# Fitting a minibinder to the helical face of a carrier domain

The surface covered by the binder was a largely helical face of a carrier domain-containing protein from Actinomycetes, with a nonpolar middle and a charged rim. The binder, 90 residues long, lay across it with its second and third helices. All structures and binding effects described here came from computation, and none was measured.

Target sequence: MITETAFIQIVRDELALPLAETDLENDFDKVVSWDSLHLLRLIAAVEKETGKRVSVGKLLSERSLRGIYTLLAA

Starting binder: SNVTKKEAENAANRLKNGIYSLKQIADAVLPIAIFFGEDDIIDALRDLAKSALRSADKKGVDRVPFKAEVDGDKWKLKIDGKELIIIVQN

Co-folded model of the target and the binder:
């Protein structure tokens, strides 16, 4: 199962986003550079790391990176 | 998120045929996947987009060919030479 540390590393390294740990709680409206390509890259990276399919429908209903991590760690 | 048929068609028509950035393709494919909403279709679109992403990264390019055709109930998407045909069932 993916850890919070691994998830944060994926976001920083694979998506090339300048992410502070406090940004996990931020609503996506407040993450200036987040877009559809970031989402696709995140899905691809997590599926590679975990070997499991990500539910895109459930993922799209989340409003923060914390919510996405919680979904993935469940 | 809800996406109407019109919104999905507009997304496809914005990138009807050409060479587009991965961002442009992701922006088009996401609304289409949401509109269909079926797991099998979403999985196929995701896999097609992921394949294009990996191929472009490997080749060191930031754009790939994309073509979309919508003809009634038949949707044909071609991303980086790989084709997906979706036929909407009644």
């Amino acid at each position: 199962m993916i850890t919070e540390t691994a998830f944060i590393q994926i976001v920083r390294d694979e998506l090339a986003l300048p992410l502070a740990e406090t940004d996990l709680e931020n609503d996506f409206d407040k993450v200036v550079s987040w877009d559809s390509l970031h989402l696709l890259r995140l899905i691809a990276a997590v599926e590679k790391e975990t070997g499991k399919r990500v539910s895109v429908g459930k993922l799209l209903s989340e409003r923060s990176l914390r919510g996405i991590y919680t979904l993935l760690a469940a | 998120s809800n996406v109407t048929k019109k919104e999905a068609e507009n997304a496809a028509n914005r990138l009807k045929n050409g060479i587009y950035s991965l961002k442009q393709i992701a922006d088009a494919v996401l609304p289409i996947a949401i509109f269909f909403g079926e797991d099998d279709i979403i999985d196929a679109l995701r896999d097609l987009a992921k394949s294009a992403l990996r191929s472009a990264d490997k080749k060191g390019v930031d754009r790939v060919p994309f073509k979309a055709e919508v003809d009634g109930d038949k949707w044909k998407l071609k991303i980086d030479g790989k084709e997906l045909i979706i036929i909407v069932q009644n």

The target's Leu37, Leu39, Leu40, Ile43, Val56 and Leu60 formed the nonpolar patch, bordered by Asp35, Ser36, Arg41, Glu47 and Arg53. Each trial altered the running best, initially the starting binder, and was compared with it.

## Trial 1. K23R

K23R, in the binder's second helix, was predicted to be deleterious. Lys23 had only grazed the target's Asp35 and Leu37, yet the arginine variant could not be placed reliably. Positive charge alone was evidently not enough here, and the starting binder was retained.

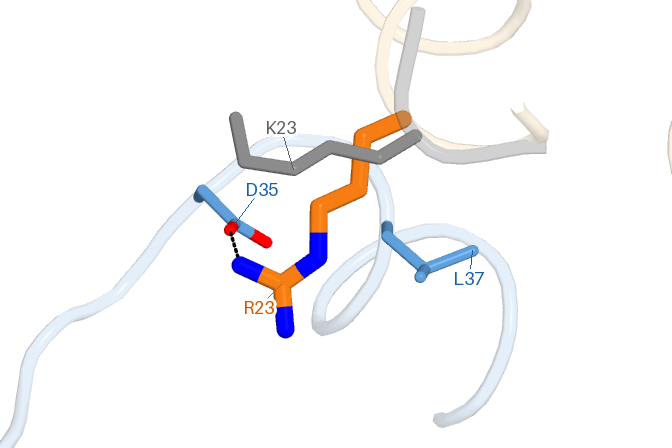
K23R near the target's Asp35 and Leu37, with the old side chain gray, the new one orange and target residues blue. Dashes in these pictures mark polar contacts in a single prediction; the discussion ignores those that don't recur across predictions.

## Trial 2. E38K

The charge reversal E38K was predicted to be neutral and was not kept. Neither side chain at this binder loop position made lasting contact with the target, which probably explains the indifference.

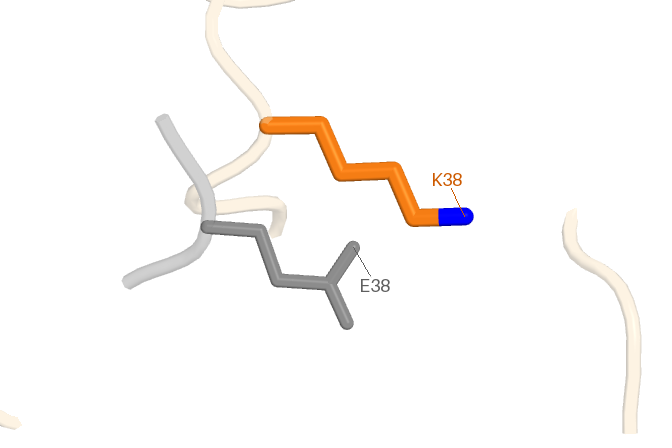
E38K, with no target residue close enough to be drawn.

## Trial 3. D47S

With D47S, in its third helix, the binder was less likely to bind, by the model. Asp47 had formed a salt bridge with the target's Arg53, and the variant had no dependable binding mode. Serine is short and uncharged, so loss of that pairing was the likely cause. Asp47 stayed.

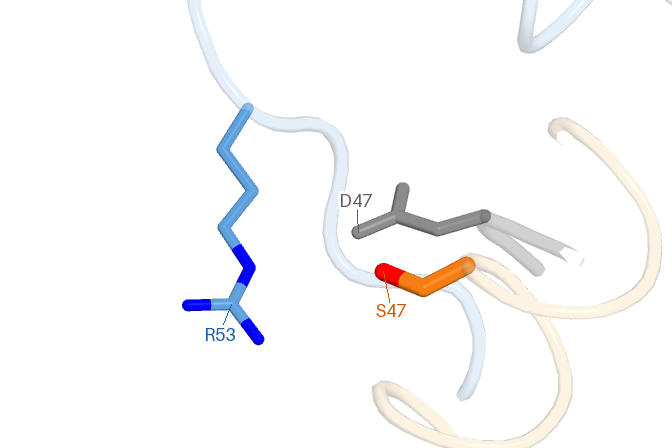
D47S beside the target's Arg53.

## Trial 4. K23T

K23T underperformed in silico and was discarded. The complex became uncertain once the light touch of the binder's Lys23 on the target's Asp35 and Leu37 was removed. Threonine lacks lysine's reach and charge, but since arginine had also fared worse, the preference seemed specific to lysine.

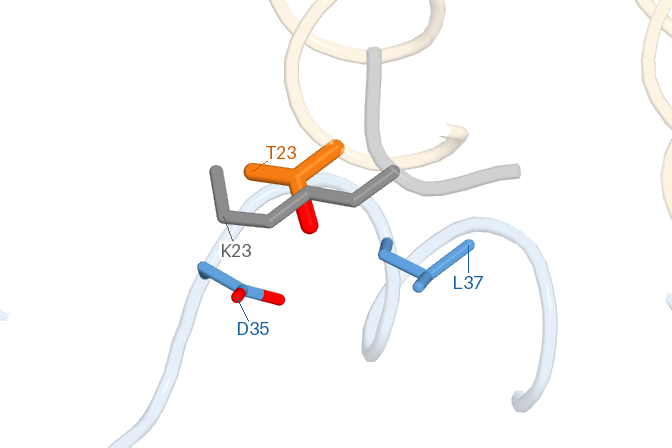
K23T near the target's Asp35 and Leu37.

## Trial 5. K23Y

K23Y was predicted to be strongly deleterious, so lysine remained. With a rigid ring in place of the flexible chain near the target's Asp35 and Leu37, no convincing complex emerged. The faint original contacts did not explain so large an effect.

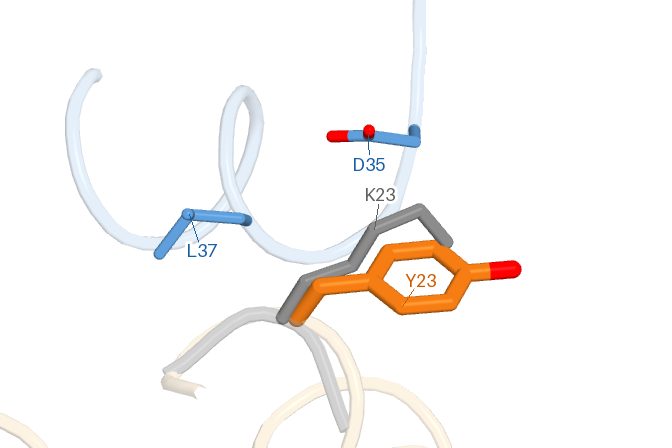
K23Y, laid onto the earlier design's pose, near the target's Asp35 and Leu37.

## Trial 6. L30F

L30F outperformed the starting binder in silico and became the running best. In the second helix, Leu30 had rested against the target's Leu39 and Leu60. Phenylalanine kept Leu39, left Leu60 and reached Ser36, Leu40 and Ile43, while the binder's Ala26 slipped off the target's Leu37. The broader ring probably covered the nonpolar middle more fully.

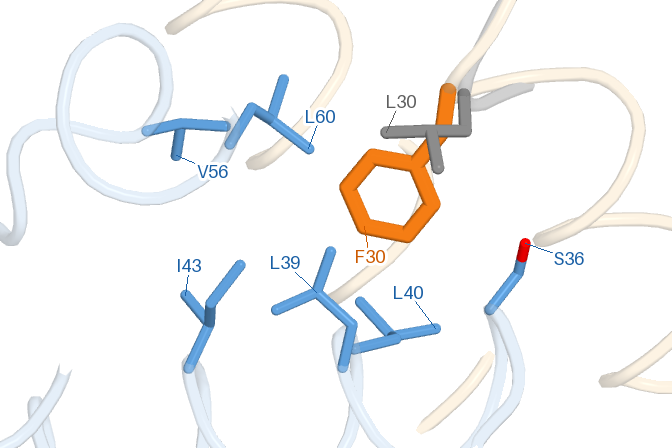
L30F among the target's Ser36, Leu39, Leu40, Ile43, Val56 and Leu60.

## Trial 7. L22R, A26G and D27T

Together, L22R, A26G and D27T made the binder far less likely to bind, by the model, and were dropped. Along the second helix, Leu22 had touched the target's Leu37, Ala26 had met Ser36 and Leu40, and Asp27 had hydrogen-bonded to Ser36. The variant could not be docked with confidence. A charge beside leucine or a helix-loosening glycine could have been responsible, but the effects were not separated.

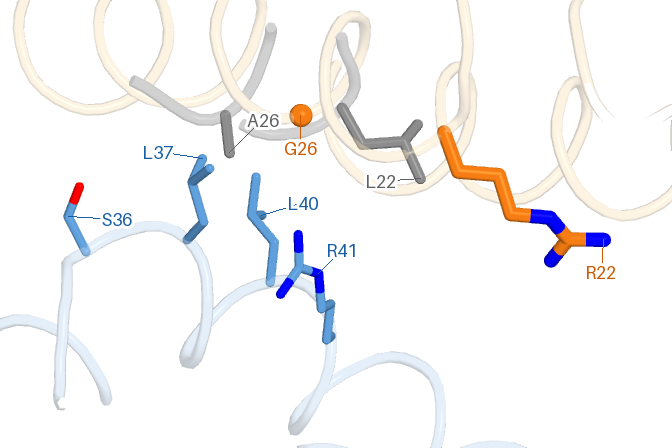
A26G and L22R near the target's Ser36, Leu37, Leu40 and Arg41.

## Trial 8. R46W, D47Q and L53W

The third-helix replacements R46W, D47Q and L53W underperformed badly in silico and were rejected. The binder's Arg46 had lain across the target's Ile43, Arg53 and Val56, pairing with Glu47 and hydrogen-bonding to the Val54 backbone. The binder's Asp47 had paired with the target's Arg53, and its Leu53 had leaned on Leu40 and Arg41. No reliable arrangement survived, perhaps because salt bridges vanished as bulky rings arrived.

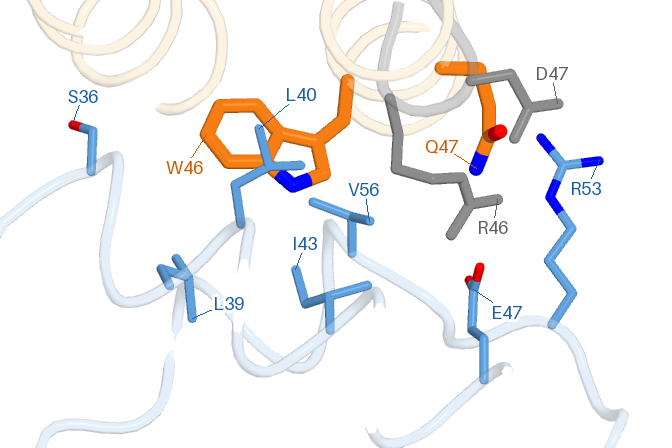
R46W and D47Q near the target's Leu40, Ile43, Glu47, Arg53 and Val56.

## Trial 9. D27S

D27S made no appreciable difference in silico and was not adopted. Serine merely brushed the target's Ser36, to which Asp27 had hydrogen-bonded, while the binder's Lys23 settled against the target's Asp35. Either the bond was dispensable or the new contact offset its loss.

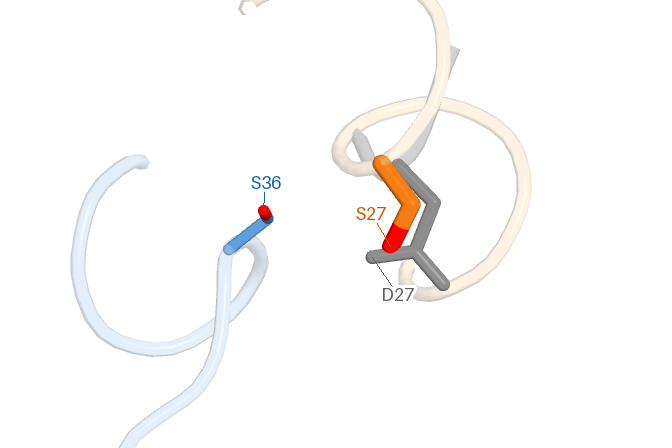
D27S beside the target's Ser36.

## Trial 10. L22I, F30L and R46F

The combination of L22I, F30L and R46F was predicted to be beneficial and was carried forward. The binder's Ile22 kept the contact with the target's Leu37, and the restored Leu30 met Ser36 and Leu60. Phe46 gave up arginine's polar bonds to lie against the target's Leu39, Ile43 and Val56, and no longer held a positive charge near Arg53.

The binder's Asp39 and Ile42 also reached the target's Gly57, and the Asp27 backbone bonded to Ser36, while binder residues Ile34 and Lys50 left Leu60 and Ala44, respectively. A ring at 46 may have taken over the covering role of the ring at 30, although no replacement was isolated.

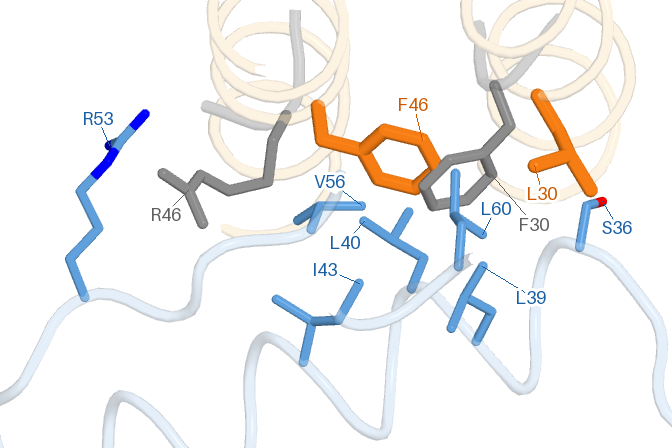
R46F and F30L against the target's Ser36, Leu39, Leu40, Ile43, Val56 and Leu60.

## Trial 11. K23Y, F46Q and A49V

K23Y, F46Q and A49V were jointly predicted to be highly deleterious and were abandoned. By now the binder's Lys23 formed a salt bridge with the target's Asp35, Phe46 covered Leu39, Ile43 and Val56, and Ala49 sat against Leu40. The variant's position was unresolved. K23Y had been costly alone, so the polar glutamine and larger valine could not be judged individually.

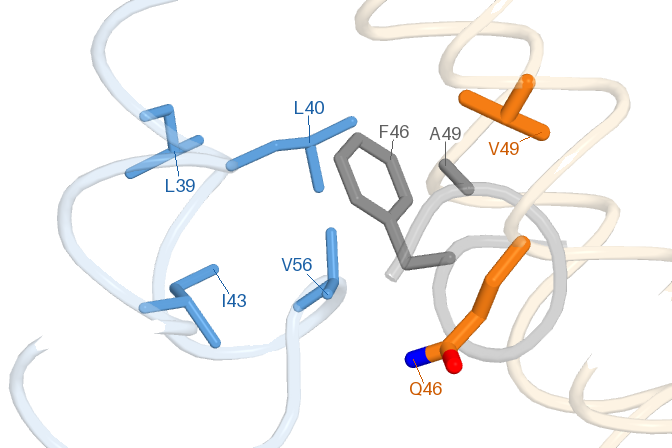
F46Q and A49V near the target's Leu39, Leu40, Ile43 and Val56.

## Trial 12. N10Q, Y20F and A28V

N10Q, Y20F and A28V left the binder about as likely to bind, by the model, and were not retained. These positions, in the first helix, first strand and second helix, had no persistent target contact before or after. The binder's Lys23 picked up the target's Leu37, and Phe46 and Lys50 picked up Leu40, without evident benefit.

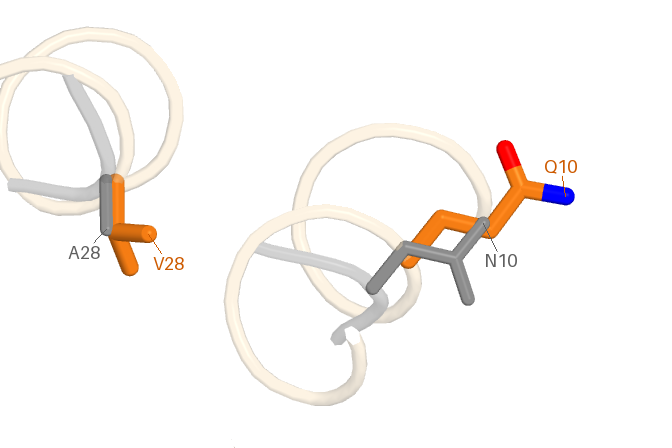
N10Q and A28V, with no target residue near enough to be drawn.

## Trial 13. F46Y

F46Y made the binder more likely to bind, by the model, and gave the new running best. The ring kept the target's Ile43 and Val56 but exchanged Leu39 for Leu40, which the binder's Ala26 also reached. The binder's Asp39 and Asp43 lost touch with the target's Gly57. No hydrogen bond appeared for the added hydroxyl, so a better-seated ring was a plausible but unproven explanation.

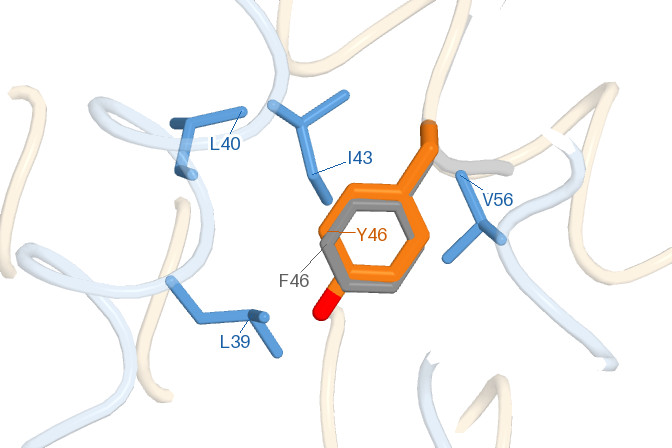
F46Y against the target's Leu39, Leu40, Ile43 and Val56.

## Trial 14. K23M, A49E and K50I

The variant with K23M, A49E and K50I underperformed the running best by a wide margin in silico and was set aside. The binder's Met23 still touched the target's Asp35 and Leu37 but could not form the salt bridge. Ile50 traded the pairing with the target's Glu47 for contact with Leu40, Ile43 and Ala44, and Glu49 brought a charge against Leu40.

The binder's Arg54 bonded to the target's Ala44 backbone and its Asp57 paired with Arg41, but the second helix loosened at Ser36 and Leu40. These gains apparently could not make up for the lost lysine pairings and the charge beside a leucine.

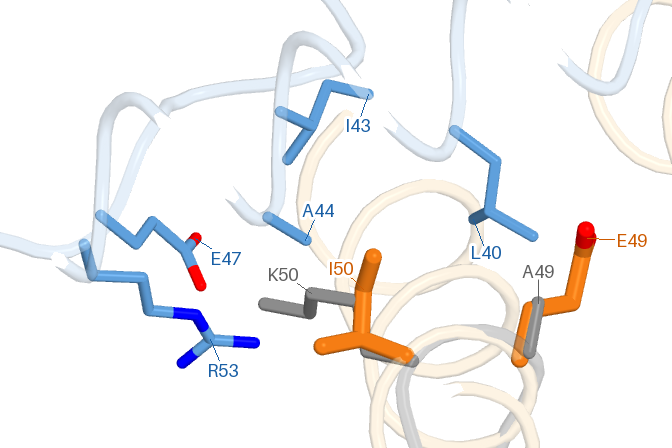
K50I and A49E near the target's Leu40, Ile43, Ala44, Glu47 and Arg53.

## Trial 15. D27N, I42R and Y46W

Combining D27N, I42R and Y46W was predicted to be severely deleterious, and none was kept. The binder's Asn27 still hydrogen-bonded to the target's Ser36, though no longer through its backbone, and Trp46 added Leu39 to the ring's contacts. Ile42 had nestled against the target's Val56, Gly57 and Leu60, whereas arginine touched only Gly57. Losing that nonpolar fit was a reasonable suspect, though tryptophan's bulk may have contributed.

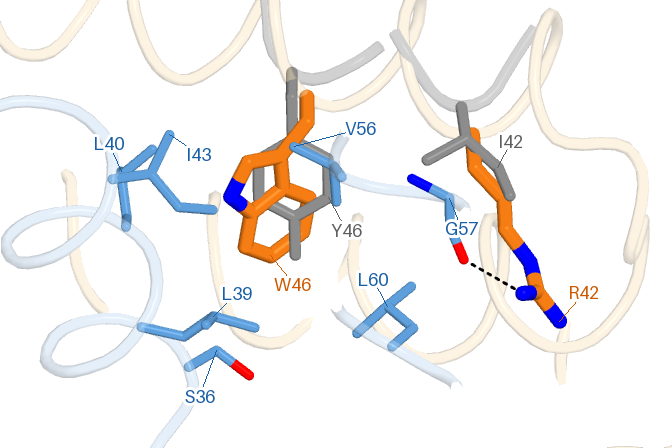
Y46W and I42R near the target's Leu39, Leu40, Ile43, Val56, Gly57 and Leu60.

## Trial 16. A33E, I42D and R54K

With A33E, I42D and R54K, the binder was much less likely to bind, by the model, and the running best stood. The binder's Ala33 had skimmed the target's Leu60, Ile42 had covered Val56, Gly57 and Leu60, and Arg54 had paired with Glu47. No trustworthy complex resulted. Carboxylates facing nonpolar surface seemed a likelier cause than the charge-preserving lysine.

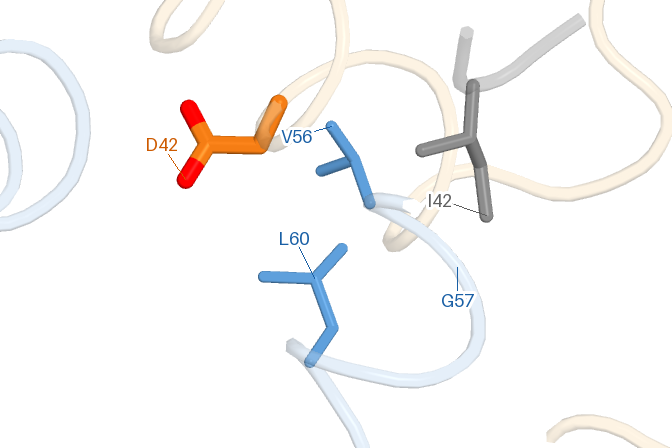
I42D, laid onto the earlier design's pose, beside the target's Val56, Gly57 and Leu60.

## Trial 17. A12V, I22L and I86V

A12V, I22L and I86V together outperformed the running best in silico and were kept. Binder positions 12, in the first helix, and 86, in the fourth strand, stayed clear of the target. Ile22 had rested on the target's Leu37, whereas Leu22 only brushed Leu37 and Arg41. The binder's Ala26 moved from the target's Leu40 to Leu37, Asp39 regained Gly57, and Asp43 again bonded to the Gly57 backbone. A subtle reseating was possible, but the contacts did not identify the replacement responsible.

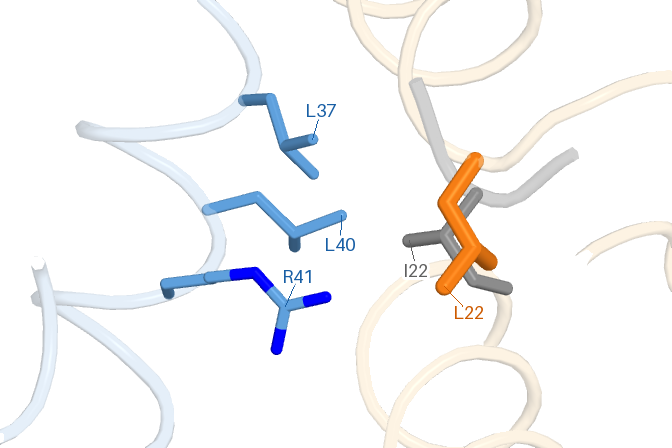
I22L near the target's Leu37, Leu40 and Arg41.

## What this target wants from a binder

The design from trial 17 was the best overall, with a confidently modelled interface, and it far outperformed the start in silico. Its net replacements were A12V, R46Y and I86V.

Final binder: SNVTKKEAENAVNRLKNGIYSLKQIADAVLPIAIFFGEDDIIDALYDLAKSALRSADKKGVDRVPFKAEVDGDKWKLKIDGKELIVIVQN

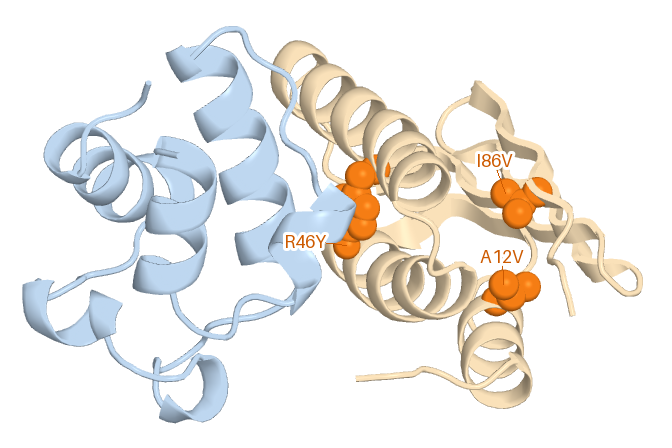
The final complex, with the target pale blue, the binder pale orange and side chains that differ from the start as orange spheres.

The predictions favored an aromatic ring over the target's Leu40 and Ile43, ultimately tyrosine at binder position 46, which also reached Val56. Around it they favored aliphatic side chains: the binder's Leu30 and Ile42 toward the target's Leu60, Leu53 toward Leu40, and small alanines at 26 and 49.

At the rim, the favored design matched charges. The binder's Lys23 paired with the target's Asp35, Asp47 with Arg53, Lys50 and Arg54 with Glu47, and Asp57 with Arg41. Single replacements supported Lys23 and Asp47 most directly. The binder's Asp43 bonded to the target's backbone at Val56 and Gly57, and Asp27 to Ser36, although serine was tolerated at 27.

The predictions argued against replacing the binder's Lys23, even with arginine, or neutralizing its Asp47. On the weaker evidence of combined replacements, they also disfavored tryptophan at 46 and charges at 22, 33, 42 or 49, where the binder faced the target's nonpolar patch.